The target is a bacterial bifunctional deaminase-reductase C-terminal domain-containing protein.

Target sequence, possibly a single domain: MARVTADITVSADGYSSGPNQSKDDPLGEQGERLHEWMFAHAADHEDEIAAILEARAYIMGRNMFGPVRGEWTGDWQGWWGPEPPYHHPVFVLTHHPRESVEMLGGTTFHFVTDGPEAAMVRAREAAGDGDIAIAGGADTLNQFLALGLVDVLRLHVAPMTLGISEHREVVRVFDGVPARRLKPAHVRATPHVTHMTYELH

Starting binder sequence: SKKKKEKAEKNHKMLKKIHKKAKKRGSPVAEPALKLIEEYEANPSDAAAKKMEIFLILFFFFMPGDYYKIFN

A model of the two together, with the target as the first chain:
């Protein structure tokens, strides 16, 4: 019923972003191309897109929320303008406390300084019977996978490799995650992406 | 329906800004954005408006980075 879900678009060789990420290029080299399926071919993927949008609460890492680390020194309120697309509570993992930010359209950002498990407790309370989505890139997802806190994982595998194993700083999906079996629940391939749904219990 | 039409026009304006930036960057979203803009301008139907809306939601979920200046 209430499930923890994660959706991540990934290259065939396991990367969710390219090298040389920066404020001006947060997905890195070739990283935007991983997402072509949802922009250029949305009509072929309506069910997968709808599933991404079903959650009643979200958890994300600070680098998904904004480009600046350290103490909060301004009024940055996310990338999305006054009405972010989440429309539900969003819990931002950070080491630096900040008052919650209420946005238009039902999104509130809450800043959690006591780790992923504490964020999950708060997210479950906020979601009630609804699902909680892990938003963000491989680094955040891998933390929740390693803690055993993800119930459903949806891998959207772009039909490309990034070929960047020399870039040891770029995290792959599953880095730091203990070996475990995954239960395939659903697989759907198009010319533009392979959607793989795994249950993790 | 007046509210729906106002939202569609706001989304149309937003998507044009995104397309301009995406084209400058050589982004793979430039062509899809332009296609939706042209479809809406040729026939501002509910269907065309919905396609723009979905594009923008996905864009805000996955592509905010360099585009943040459009909103800030």
């Amino acid at each position: 019923m209430a499930r923890v879900t994660a959706d991540i678009t990934v290259s065939a060789d396991g990367y969710s972003s390219g090298p040389n990420q920066s404020k001006d290029d947060p997905l890195g080299e070739q990283g935007e191309r991983l997402h072509e399926w949802m922009f250029a071919h949305a009509a072929d993927h309506e069910d997968e897109i709808a599933a991404i949008l079903e959650a009643r609460a979200y958890i994300m890492g600070r680098n998904m929320f904004g480009p600046v680390r350290g103490e909060w020194t301004g009024d940055w309120q996310g990338w999305w303008g006054p009405e972010p697309p989440y429309h539900h509570p969003v819990f931002v993992l950070t080491h630096h406390p900040r008052e919650s930010v209420e946005m238009l359209g039902g999104t509130t950002f809450h800043f959690v300084t006591d780790g992923p498990e504490a964020a999950m407790v708060r997210a479950r309370e906020a979601a009630g019977d609804g699902d909680i989505a892990i938003a963000g890139g491989a680094d955040t997802l891998n933390q929740f996978l390693a803690l055993g806190l993800v119930d459903v994982l949806r891998l959207h595998v772009a039909p490309m490799t990034l070929g960047i194993s020399e870039h040891r700083e770029v995290v792959r999906v599953f880095d730091g995650v203990p070996a475990r079996r995954l239960k395939p629940a659903h697989v759907r391939a198009t010319p533009h992406v392979t959607h793989m749904t795994y249950e993790l219990h | 329906s007046k509210k729906k039409k106002e939202k569609a026009e706001k989304n149309h304006k937003m998507l044009k800004k995104i397309h301009k930036k995406a084209k400058k960057r050589g982004s793979p979203v430039a062509e899809p954005a332009l296609k939706l803009i042209e479809e809406y301008e040729a026939n501002p139907s509910d269907a065309a408006a919905k396609k723009m809306e979905i594009f923008l939601i996905l864009f805000f979920f996955f592509m905010p980075g360099d585009y943040y200046k459009i909103f800030n």

Nothing here is measured; both the structures and the outcomes are computed predictions.

## Mutant 1: D66L

Problem: Binder Asp66, in helix 4, lies against the target's Asp24, another negative residue. Is the binder with D66L predicted to be weaker or stronger?

Solution: Stronger, and it becomes the incumbent. Leu66 rests on target Pro26 and Glu32. Binder Pro64 and Tyr67 gain contact with target Trp80, while binder Tyr68 leaves target Lys23. Relief of charge repulsion probably accounts for much of the gain.

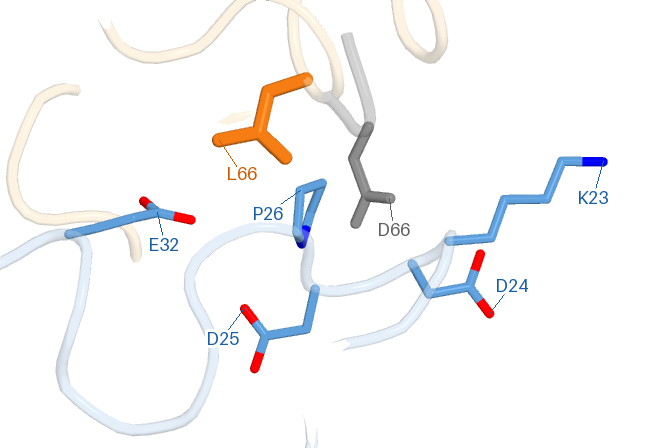
D66L is shown near target Asp24, Pro26 and Glu32, with the old side chain gray, the new one orange and target residues blue. Here and below, any dashes link polar atoms that lie close in one sampled model; some don't hold up in repeat predictions, and the text doesn't count them.

## Mutant 2: R25A

Problem: Binder Arg25, in helix 1, forms salt bridges with target Asp25 and Glu32 and a hydrogen bond to the backbone of target Asp24. Does R25A make the predicted association less stable?

Solution: Yes, it does, so the incumbent stays. Ala25 has no lasting contact with the target, presumably because a methyl group has neither the reach nor the charge to engage this acidic patch.

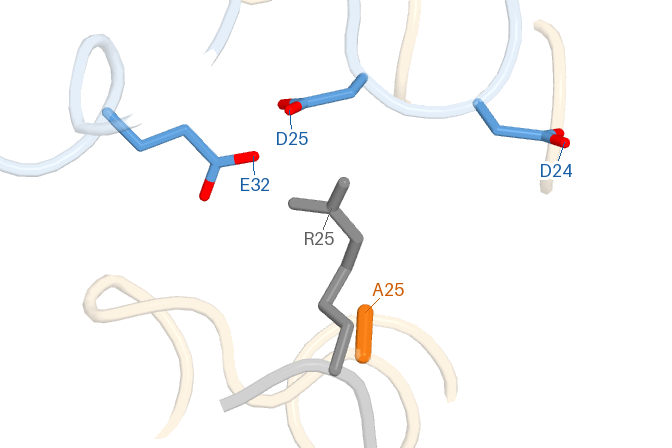
R25A is shown with target Asp24, Asp25 and Glu32.

## Mutant 3: L66M

Problem: Binder Leu66 touches target Pro26 and Glu32. In what direction, if any, would L66M move predicted binding?

Solution: It stays about level, and leucine is retained. Met66 keeps both contacts and adds target Leu27, while contacts elsewhere come and go. Two uncharged side chains serve similarly, which suggests that being rid of the aspartate matters more than the exact packing.

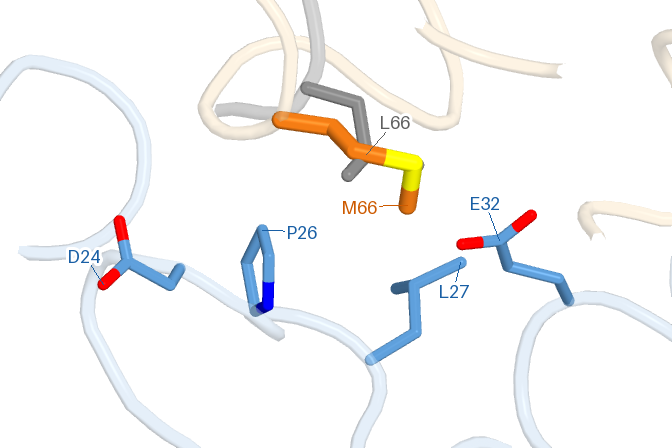
L66M is shown with target Pro26, Leu27 and Glu32.

## Mutant 4: F61M

Problem: Binder Phe61, in helix 3, sits among target Ile52, Leu53, Tyr58, Pro85 and Tyr86. Should we expect weaker or stronger binding with F61M?

Solution: Stronger, by prediction, and the mutation joins D66L in the incumbent. Met61 keeps all these partners except Ile52. Elsewhere, binder Lys7 gains a salt bridge with target Glu83, binder Pro64 meets target Met64, and binder Tyr67 hydrogen-bonds to the backbone of target Trp80. A flexible chain may fit this hydrophobic pocket more easily than a rigid ring, letting the rest of the binder settle.

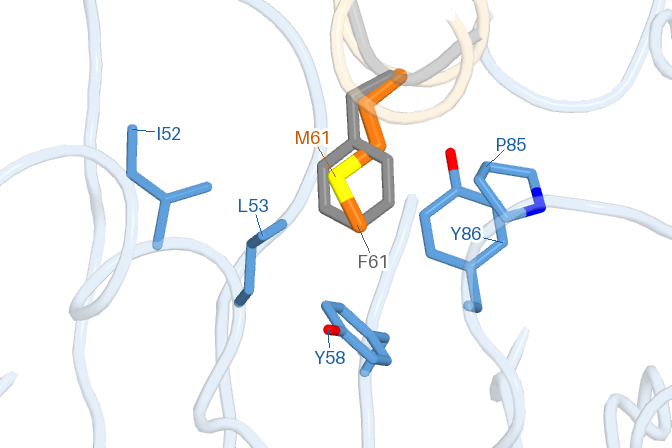
F61M is shown among target Ile52, Leu53, Tyr58, Pro85 and Tyr86.

## Mutant 5: P64L

Problem: Binder Pro64 begins helix 4 and lies against target Met64, Trp79 and Trp80. Does P64L destabilize the modelled complex?

Solution: Yes, and proline stays. Leu64 touches the same residues, but the bridge from binder Lys7 disappears, and binder Tyr67 loses both its contact with target Trp79 and its hydrogen bond to target Trp80. Proline's rigidity may hold the start of the helix in a useful position.

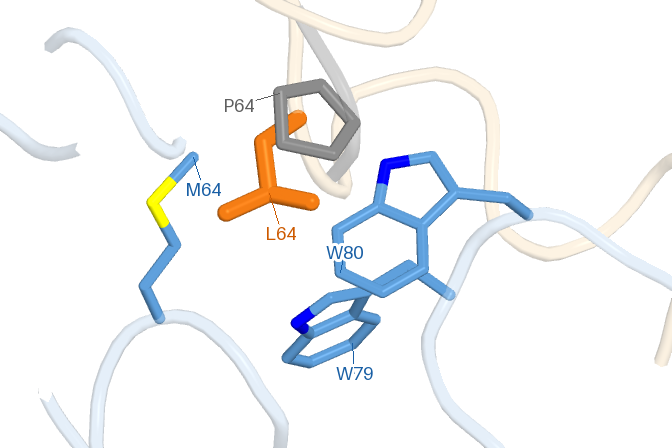
P64L is shown with target Met64, Trp79 and Trp80.

## Mutant 6: F62Y

Problem: Binder Phe62, in helix 3, nestles against target His35, Met38 and Ile52. Which way, if at all, would F62Y shift computed binding?

Solution: It hardly moves, and the incumbent stands. Tyr62 has the same partners, so the shared aromatic ring seems to do the work, with no net benefit from the hydroxyl.

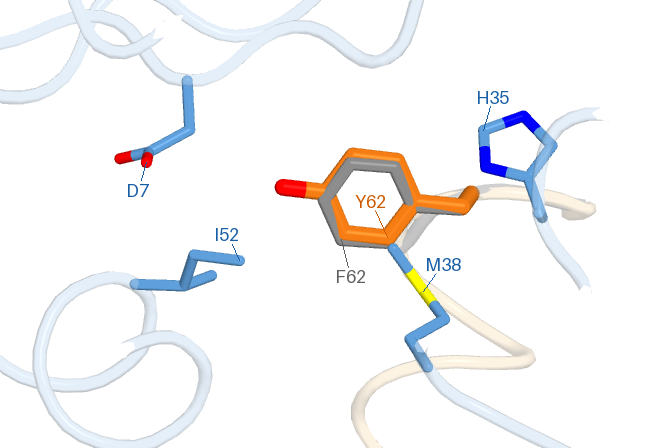
F62Y is shown with target Asp7, His35, Met38 and Ile52.

## Mutant 7: R25H

Problem: Binder Arg25 engages target Asp24, Asp25 and Glu32. Is predicted binding weaker or stronger with R25H?

Solution: Weaker, so arginine remains. His25 hydrogen-bonds to target Glu32 but loses the salt bridges and the bond to target Asp24. The bridge from binder Lys7 also goes. Shorter and mostly uncharged at neutral pH, histidine probably cannot span the acidic patch or complement its charge.

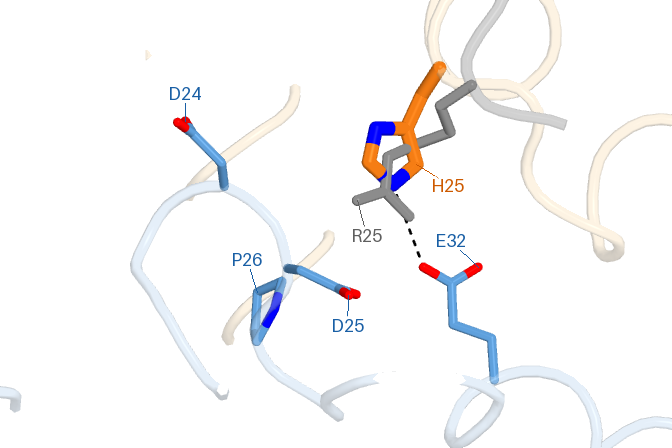
R25H is shown with target Asp24, Asp25 and Glu32.

## Mutant 8: F62E

Problem: Return to binder Phe62 and its target neighbours His35, Met38 and Ile52. Is F62E expected to make the association less stable?

Solution: Yes, and the mutation is dropped. Glu62 still touches His35 and Met38 but not Ile52, and binder Tyr67 loses its hold on target Trp79 and Trp80. Since tyrosine is tolerated, the likely cost is exchanging a broad ring for a charge in a largely nonpolar site.

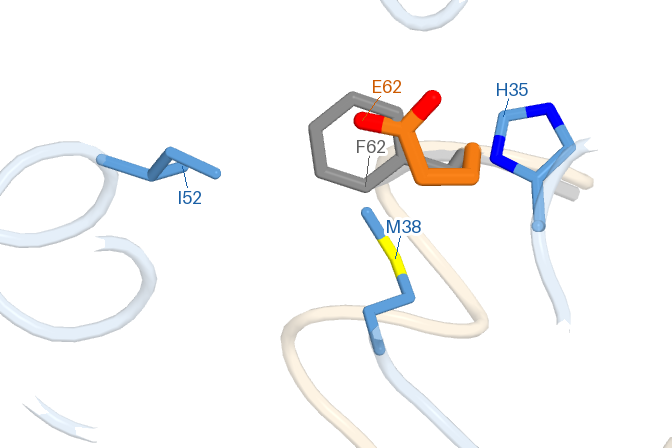
F62E is shown with target His35, Met38 and Ile52.

## Mutant 9: M61Y

Problem: Binder Met61 contacts target Leu53, Tyr58, Pro85 and Tyr86. In what direction, if any, does M61Y take predicted affinity?

Solution: Downward, so methionine stays. Tyr61 keeps those partners, adds target Ile52 and hydrogen-bonds to target Tyr58. Yet binder Lys7 parts from target Glu83, and binder Pro64 from target Met64. Both contacts are also absent with phenylalanine here, suggesting that a ring makes local contacts at the expense of the wider fit.

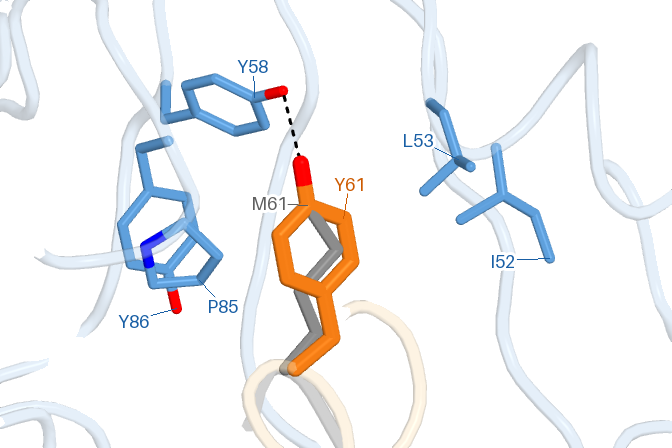
M61Y is shown among target Ile52, Leu53, Tyr58, Pro85 and Tyr86.

## Mutant 10: K69L

Problem: Binder Lys69, in helix 4, leans on target Asp24 and forms a salt bridge with it. Does K69L give weaker or stronger modelled binding?

Solution: Neither, and lysine is kept. Leu69 still touches Asp24 without the charge pairing, and binder Arg25 loses its bridge to target Asp25. The lysine's bridge seems to add little, as is common when water competes for the charges.

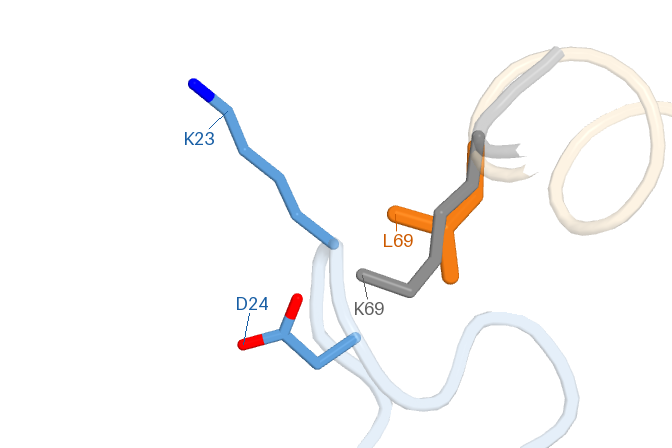
K69L is shown with target Lys23 and Asp24.

## Mutant 11: Y68G

Problem: Binder Tyr68, in helix 4, lies against target Trp76 and Trp79. Does Y68G lower the predicted stability of the complex?

Solution: Yes, so the incumbent holds. Gly68 only grazes Trp79, binder Met63 loses target Leu27, and binder Tyr67 loses its hydrogen bond to target Trp80. Missing aromatic packing is the likely cause, and glycine may also loosen the helix.

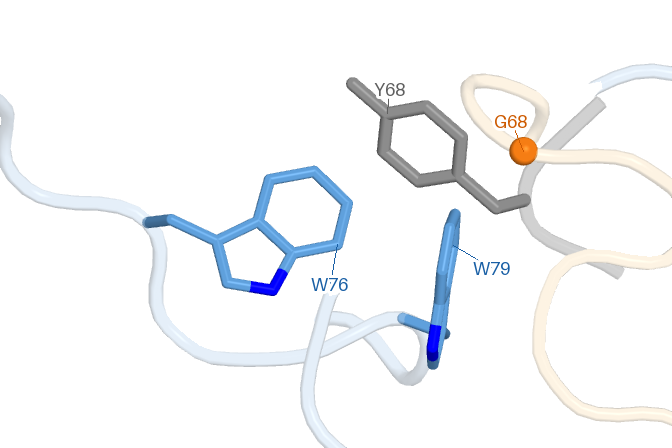
Y68G is shown with target Trp76 and Trp79.

## Mutant 12: G65I

Problem: Binder Gly65, in helix 4, makes only glancing contact with target Pro26 and Trp79. Where, if anywhere, would G65I move predicted binding?

Solution: Essentially nowhere, and glycine remains. Ile65 settles against both residues, and binder Leu66 picks up target Pro26 and Glu32, while binder Lys69 loses its packing against target Asp24. The contacts do not explain why the added packing brings no benefit.

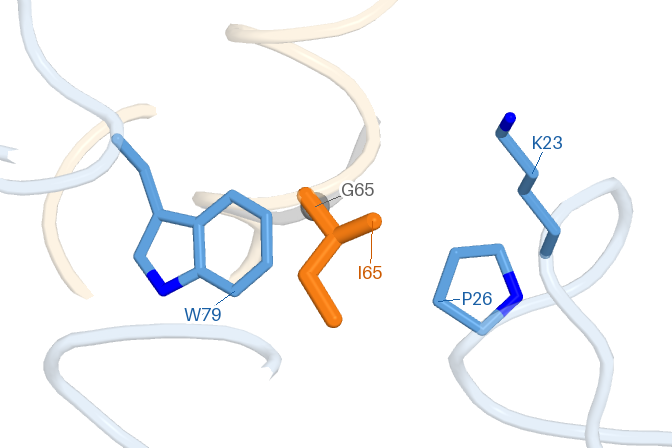
G65I is shown with target Lys23, Pro26 and Trp79.

## Mutant 13: R25A

Problem: With Met61 now in the binder, its Arg25 still holds target Asp24, Asp25 and Glu32. Is the R25A mutant predicted to bind more weakly or more strongly in this background?

Solution: More weakly, and arginine stays. Ala25 again finds no stable partner, and binder Lys7 loses its bridge to target Glu83. The improvement at position 61 apparently does not make the arginine dispensable.

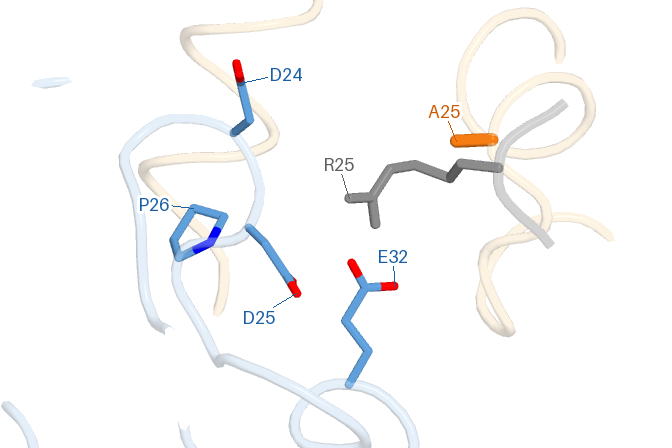
R25A is shown with target Asp24, Asp25, Pro26 and Glu32.

## Mutant 14: F55K

Problem: Binder Phe55, in helix 3, rests on target Phe39. Does F55K make the computed association less stable?

Solution: Yes, far less stable, and the incumbent is unchanged. Lys55 hydrogen-bonds to the backbones of target Met38 and Phe39, but the packing against Phe39 is gone, and binder Met63, Pro64 and Tyr67 lose contacts too. Putting a charge in the hydrophobic cluster around target Phe39 probably costs much more than the hydrogen bonds repay.

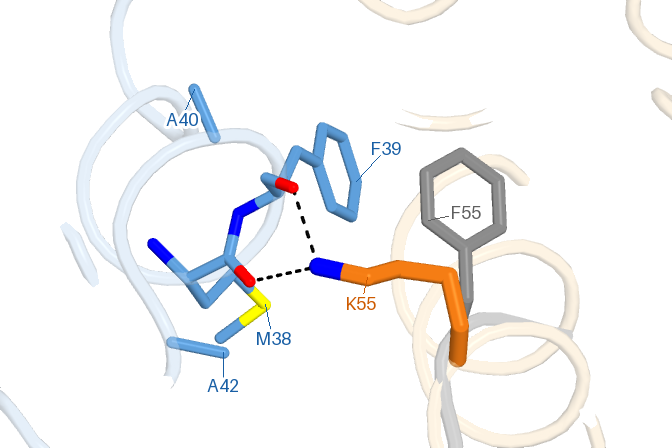
F55K is shown with target Met38, Phe39, Ala40 and Ala42.

## Mutant 15: F60Q

Problem: Binder Phe60, in helix 3, touches target Trp80 and Pro85, and its backbone hydrogen-bonds to that tryptophan. In what direction, if any, would F60Q move predicted binding?

Solution: Upward, and this mutant becomes the incumbent. Gln60 preserves those interactions and adds hydrogen bonds to the backbones of target Trp80 and Glu83, although binder Tyr67 gives up its own bond to Trp80 and its contact with target Trp79. The amide likely satisfies polar backbone groups in this target loop, which a phenyl ring cannot do.

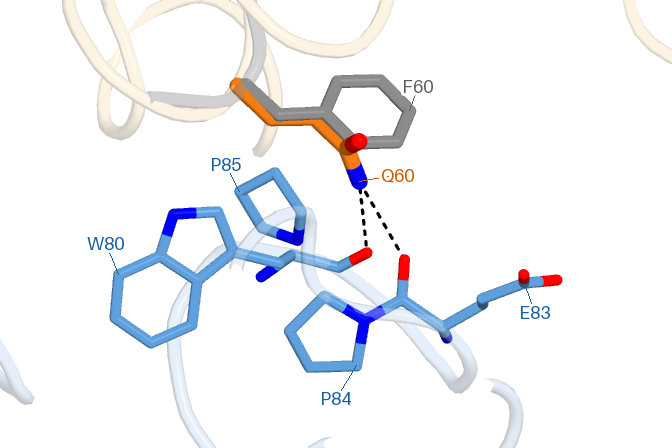
F60Q is shown with target Trp80, Glu83, Pro84 and Pro85.

## Mutant 16: F55P

Problem: Binder Phe55 still lies against target Phe39. Is predicted binding weaker or stronger with F55P?

Solution: Weaker, so phenylalanine is retained. Pro55 touches target Phe39 and Ala42, but among other shifts, binder Leu58 loses target Phe39 and binder Lys7 loses its bridge. Like lysine, proline offers no aromatic face, and it may also distort helix 3.

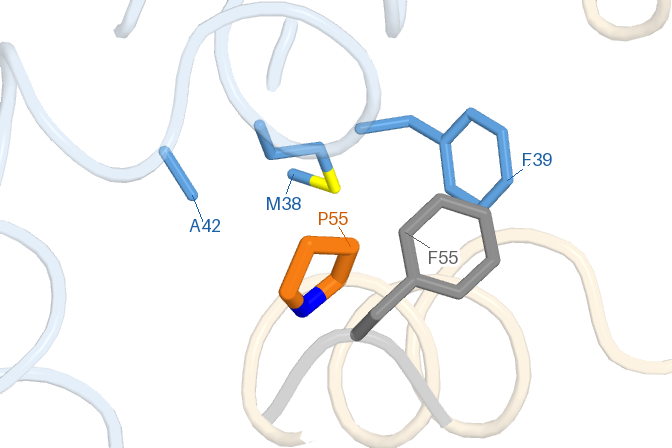
F55P is shown with target Met38, Phe39 and Ala42.

## Mutant 17: I57V

Problem: Binder Ile57, in helix 3, contacts target Pro85 and His87. Does I57V make the modelled association less stable?

Solution: No, stability is about the same, and the incumbent stays. Val57, shorter by a carbon, keeps Pro85 and loses His87, suggesting that the latter contact contributes little.

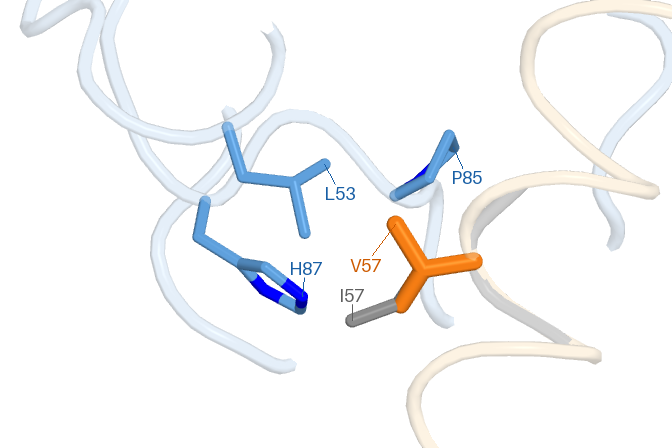
I57V is shown with target Leu53, Pro85 and His87.

## What the target wants

The best design carries D66L+F61M+F60Q and is predicted to bind far better than the starting binder.

Final sequence: SKKKKEKAEKNHKMLKKIHKKAKKRGSPVAEPALKLIEEYEANPSDAAAKKMEIFLILFQMFMPGLYYKIFN

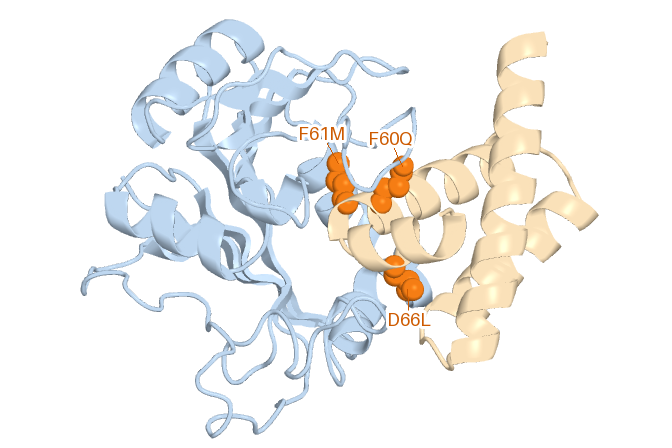
The final complex is shown with the target pale blue, the binder pale orange and the side chains from D66L+F61M+F60Q as orange spheres.

The predictions favor a hydrophobic centre built on binder helix 3. Binder Phe55, Leu58 and Phe59, joined by Val29, Pro32 and Met63, gather around target Phe39, though of these only position 55 is tested, and it prefers its phenylalanine. Binder position 62 favors an aromatic ring against target His35, Met38 and Ile52, whereas position 61 does better with flexible methionine than with either ring tried.

Around that centre, the predictions favor matched polar chemistry: arginine at binder position 25 for the target's acidic patch, glutamine at 60 for the backbone of target Trp80 and Glu83, and an uncharged residue at 66. Binder Leu66 has no steady contact in the final complex, which supports the idea that its main service is removing repulsion. In helix 4, binder Pro64 and Tyr68 are worth keeping against the target's tryptophans, while positions 57, 65 and 69 tolerate the substitutions tried.

For predicted affinity, the things to avoid in the binder are negative charge at 62 or 66, a shorter neutral residue at 25, leucine at 64, glycine at 68, and proline or, above all, lysine at 55.